A tryptophan on one helix, with aliphatic and aromatic side chains nearby, marks this site on the PilT protein domain protein from Anabaena. An adjacent helix ends in a pair of acidic residues. The binder is a nanobody, numbered sequentially along its chain rather than by an antibody scheme. All structures and outcomes here are computed, and none has been tested in the lab.

Target sequence: MKYLLDTCVISEYVKKQPNQQVINWIDEQKESSLFISIITIAEIKKGIVKIEKSQPSRYQKLEQWLQKLAQRFKNRTLPLNENILDTWAKICGQSEAQGKKLPIMDSLIAATASAPPKNRKAKLRGG

Starting nanobody: QVQLVESGGGLVQAGGSLRLSCAASGSTSSISARGWYRQAPGKERELVAAIYDDGSIEYADSVKGRFTISRDNAKNTVYLQMNSLKPEDTAVYYCNFRRESMLSMEPYYKNYWGKGTPVTVSS

Each step changes the parent sequence, meaning the best design so far, and is compared with it.

## Step 1: Y112V

The binder's Tyr112, in CDR3, only grazes the target's Glu28. Changing it to valine is predicted to diminish binding sharply, and no reliable pose emerges. So light a contact does not explain the loss; the ring may instead support the loop's shape.

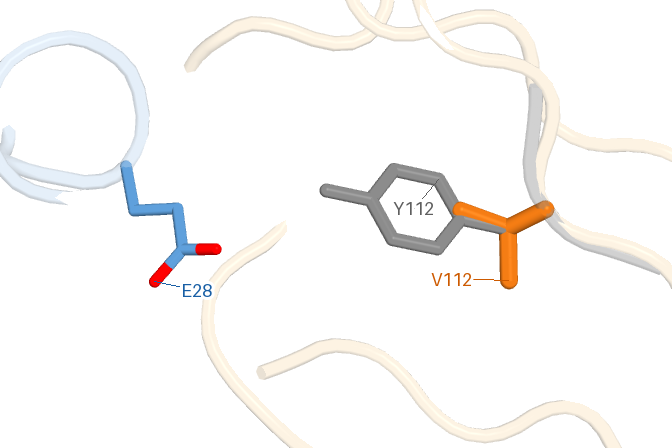
Y112V, laid onto the parent's pose beside target Glu28, with the old side chain gray, the new one orange and target residues blue. Throughout, dashed lines are the polar contacts of just the one model drawn; the text follows the consensus of the predictions, so the two can differ.

## Step 2: R99N

Arg99 in CDR3 lies against the target's Asp27 and Glu28, forming a salt bridge with the latter. With asparagine here, the nanobody is predicted to bind far more weakly and has no dependable placement. A short, neutral side chain probably lacks the reach and charge that suit this acidic pair.

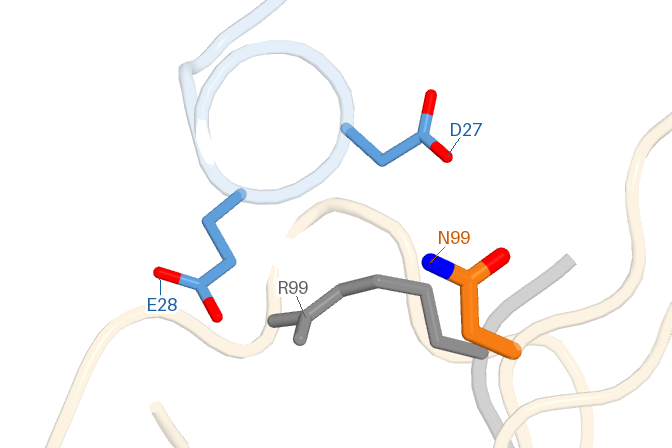
R99N, overlaid on the parent's pose, with target Asp27 and Glu28.

## Step 3: M105P

This change puts proline in place of CDR3's Met105, which rests on the target's Val14, Lys61, Leu62 and Trp65. It is predicted to diminish binding, and the pose becomes uncertain. Proline likely gives up methionine's long, flexible nonpolar surface while also constraining the backbone.

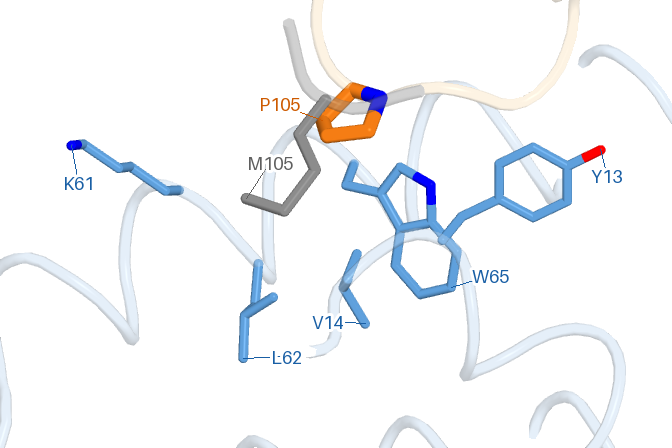
M105P with target Tyr13, Val14, Lys61, Leu62 and Trp65.

## Step 4: L103I

Leu103 in CDR3 nestles against the target's Tyr13, Leu69 and Arg72, and its backbone hydrogen-bonds to Trp65. The isoleucine variant is predicted to bind much more weakly, with no trustworthy pose. The two residues are isomers, so shape is the likely cause: isoleucine branches right beside the backbone, where it may crowd the loop.

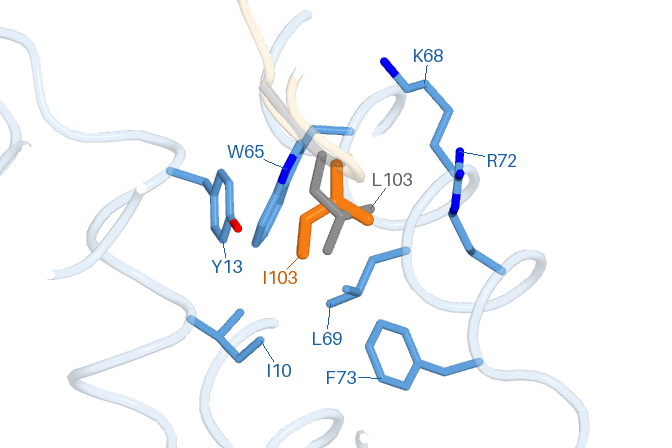
L103I with target Ile10, Tyr13, Trp65, Lys68, Leu69, Arg72 and Phe73.

## Step 5: Y108F

CDR3's Tyr108 leans on the target's Gln20, and phenylalanine removes its hydroxyl. Predicted binding is essentially unchanged. Phe108 only brushes Gln20, while the binder's Leu103 picks up target Ile10. The hydroxyl seems to matter little, and the parent sequence stays as it is.

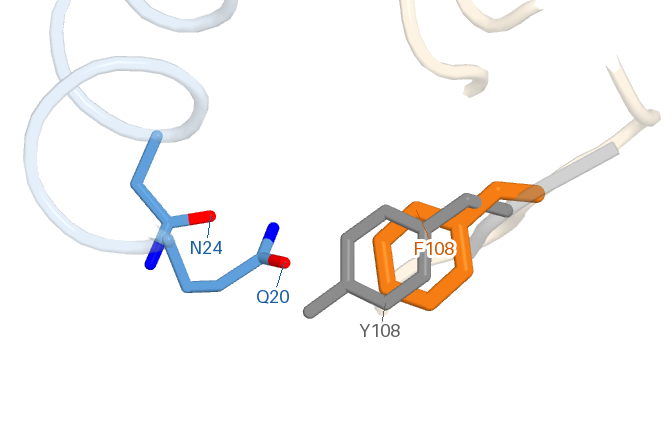
Y108F with target Gln20 and Asn24.

## Step 6: S101W

Ser101 in CDR3 hydrogen-bonds to the target's Asp27. Tryptophan in its place is predicted to diminish binding greatly, leaving no credible pose. The change removes the hydroxyl and probably forces a bulky ring into a space that suits a small residue.

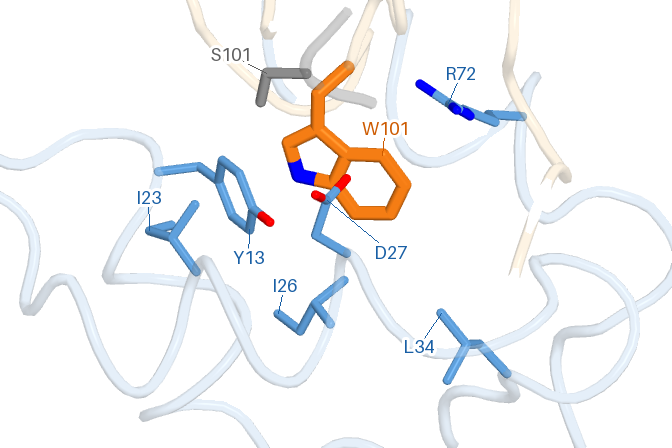
S101W with target Tyr13, Ile23, Ile26, Asp27, Leu34 and Arg72.

## Step 7: S30N

In CDR1, the binder's Ser30 makes only glancing contact with the target's Asp27. Changing it to asparagine is predicted to boost binding. Asn30 hydrogen-bonds to the backbone of Asp27, and the binder's Leu103 gains contact with target Ile10. The longer amide probably reaches a partner that serine cannot. S30N joins the parent sequence.

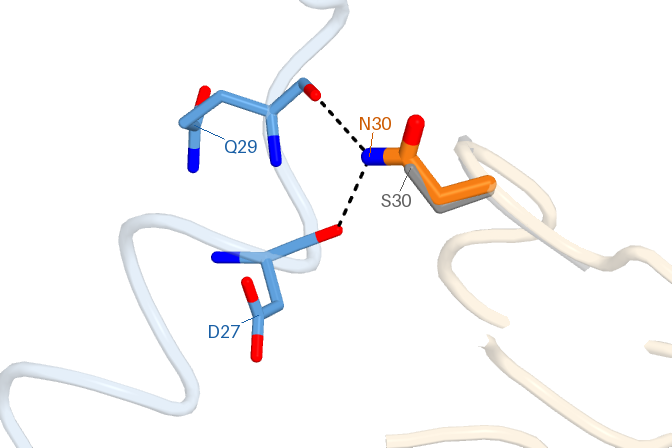
S30N with target Asp27 and Gln29.

## Step 8: R99D

Aspartate replaces the binder's Arg99, which began as the salt-bridge partner of target Glu28 and a neighbor of Asp27. The variant is predicted to bind far more weakly, and its placement is unresolved. As with asparagine, reach and positive charge are gone, and the acidic pair may also repel the new carboxylate.

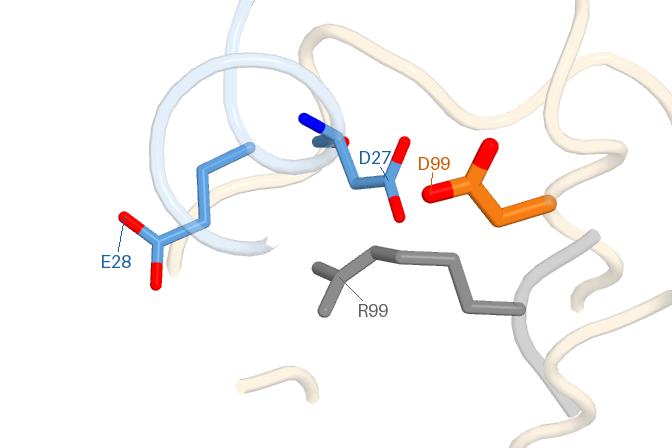
R99D with target Asp27 and Glu28.

## Step 9: S101T

Threonine adds a methyl group to the binder's Ser101, the hydrogen-bond partner of target Asp27. This is predicted to diminish binding severely. Thr101 hardly meets Asp27, the binder's Leu103 loses target Ile10, and the backbone of its Ser104 loses a hydrogen bond to target Lys68. Taken with the tryptophan result, this suggests that even a little extra bulk displaces the loop.

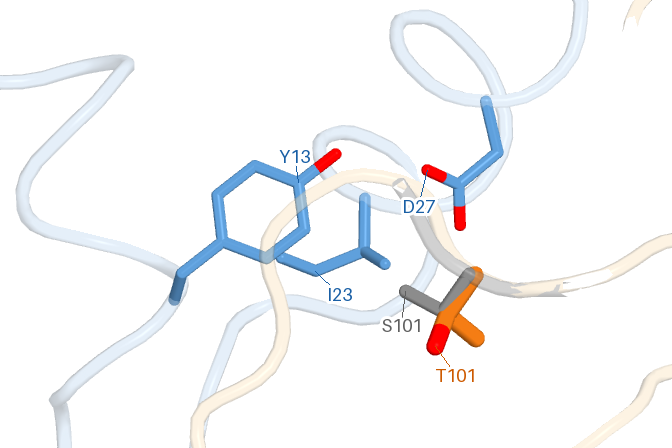
S101T with target Tyr13, Ile23 and Asp27.

## Step 10: Y112R

The binder's Tyr112, at the fringe of target Glu28, becomes arginine. The nanobody is predicted to bind more weakly. Arg112 forms no lasting contact with the target, despite the nearby acid. Since valine also loses ground, the aromatic ring may have a structural role that the interface contacts do not reveal.

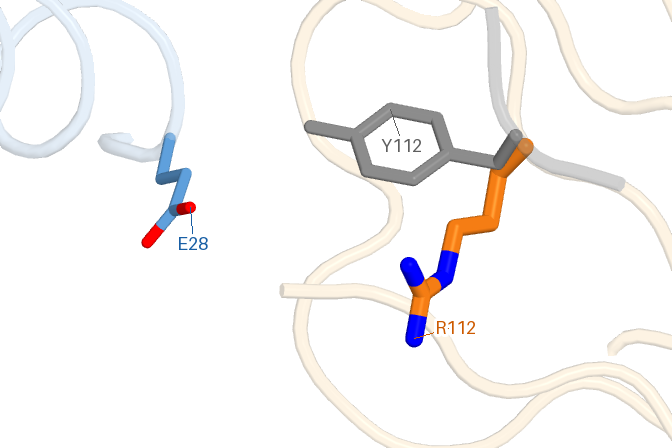
Y112R with target Glu28.

## Step 11: L103F

The binder's Leu103, now touching target Ile10, Tyr13, Leu69 and Arg72, becomes phenylalanine. The result is predicted to bind more tightly. Phe103 keeps those partners and the backbone hydrogen bond to Trp65, and extends to the target's Ile26, Glu31, Leu34 and Phe73, although the binder's Ser104 loses its bond to target Lys68. The ring appears to fill a largely hydrophobic pocket more completely, without isoleucine's early branch. L103F is carried forward.

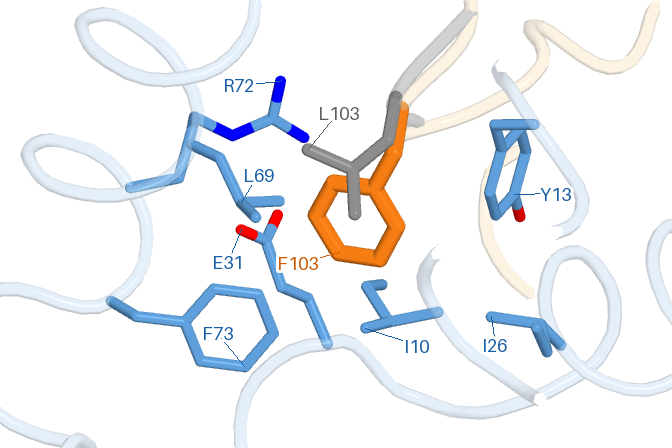
L103F with target Ile10, Tyr13, Ile26, Glu31, Leu69, Arg72 and Phe73.

## Step 12: R99E

In the current parent sequence, Arg99 rests against target Asp27, with no salt bridge to Glu28. Glutamate here is predicted to diminish binding drastically, and no convincing pose is found. Being longer than aspartate does not help. Arginine's advantage may therefore lie in its general fit to an acidic surface more than in a particular ion pair.

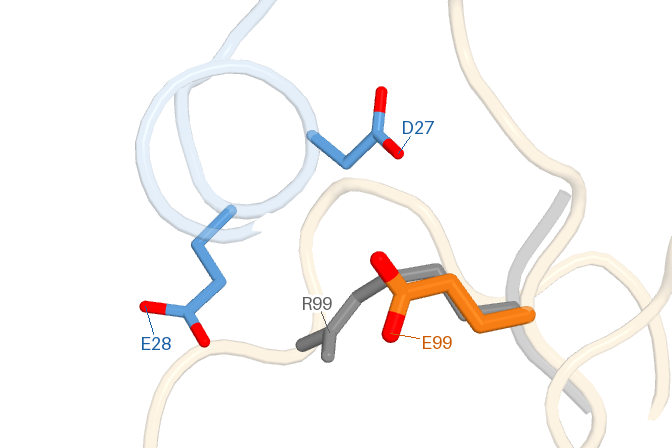
R99E, superimposed on the parent's pose, with target Asp27 and Glu28.

## Step 13: S29Y

The binder's Ser29, in CDR1, hydrogen-bonds to the backbone of target Glu28. Tyrosine in its place is predicted to boost binding. Tyr29 gives up that bond and lies across the target's Glu28, Gln29 and Lys30, while the binder's Met105 slips off target Leu62. Broad ring contact where the helix runs into a loop seems to outweigh these losses. S29Y enters the parent sequence.

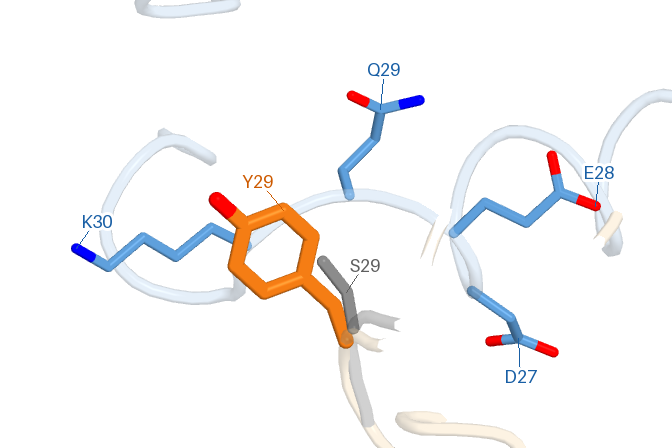
S29Y with target Asp27, Glu28, Gln29 and Lys30.

## Step 14: Y29F

Phenylalanine removes the hydroxyl from the binder's Tyr29, which covers target Glu28, Gln29 and Lys30. The variant is predicted to bind about as tightly as before. Phe29 keeps the same partners, though the binder's Met102 loses target Leu34. The ring, then, probably supplies the benefit at this position. The parent sequence retains tyrosine.

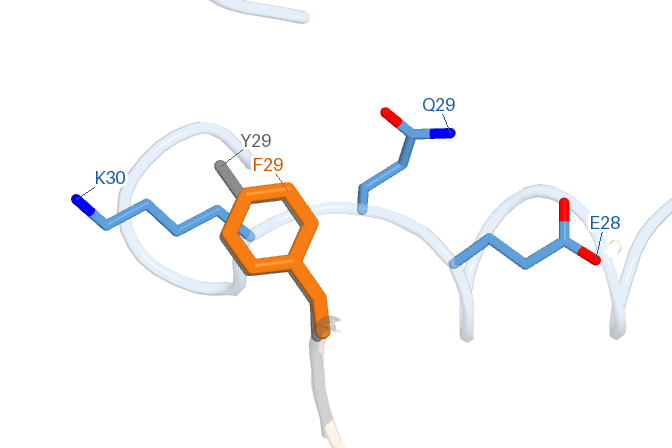
Y29F with target Glu28, Gln29 and Lys30.

## Step 15: F103W

The binder's Phe103 occupies the pocket lined by target Ile10, Tyr13, Ile26, Glu31, Leu34, Leu69, Arg72 and Phe73. Enlarging it to tryptophan is predicted to diminish binding steeply. Yet Trp103 keeps all these contacts, reaches target Leu5 and hydrogen-bonds to Glu31. Elsewhere, the binder's Met105 regains target Leu62 and its Met102 loses target Leu34. The contacts do not account for so large a drop; the indole may overfill the pocket and strain the loop.

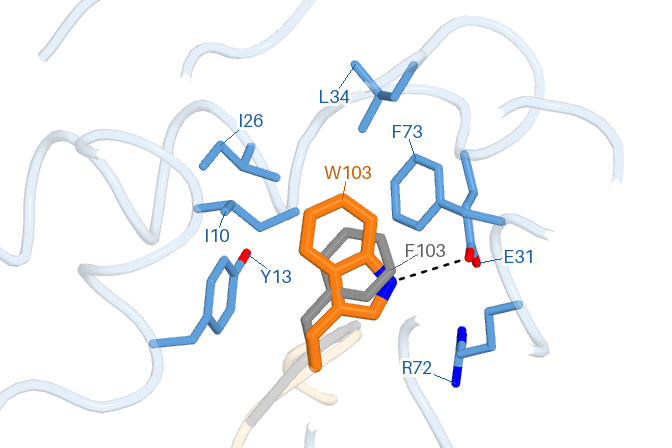
F103W with target Ile10, Tyr13, Ile26, Glu31, Leu34, Arg72 and Phe73.

## The final design

The best design combines S30N, L103F and S29Y. It is predicted to bind far more tightly than the starting nanobody, and its interface is modelled with confidence.

Final sequence: QVQLVESGGGLVQAGGSLRLSCAASGSTYNISARGWYRQAPGKERELVAAIYDDGSIEYADSVKGRFTISRDNAKNTVYLQMNSLKPEDTAVYYCNFRRESMFSMEPYYKNYWGKGTPVTVSS

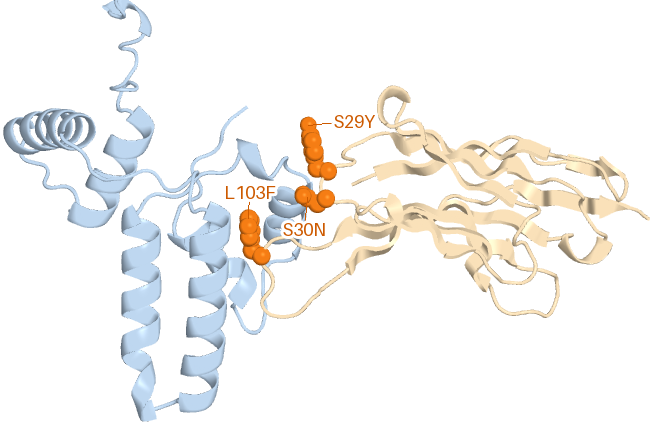
The final complex, with the target pale blue, the binder pale orange and the side chains that differ from the start as orange spheres.

## What this target wants

The predictions favor a binder that fills the hydrophobic pocket between the target's helices while gripping the helix end at Asp27 and Glu28. For the pocket, they favor phenylalanine at binder position 103, ahead of leucine and well ahead of branched isoleucine or oversized tryptophan. Flexible nonpolar residues flank it: Met102, never varied, covers target Ile26 and Leu34, and Met105 lies on target Val14 and Trp65, where proline fares worse.

At the acidic pair, the predictions favor arginine at binder position 99 and a small serine at 101. In CDR1, they favor tyrosine or phenylalanine at 29 to cover target Glu28 through Lys30, and asparagine at 30 to hydrogen-bond to the target's backbone. Binder position 108 accepts either of those rings, while 112 does best with tyrosine despite its slight contact.

The changes to avoid, by these predictions, are asparagine or an acid at 99, added bulk at 101 and loss of the ring at 112. Close fit appears to matter more than extra contacts, as tryptophan at 103 suggests.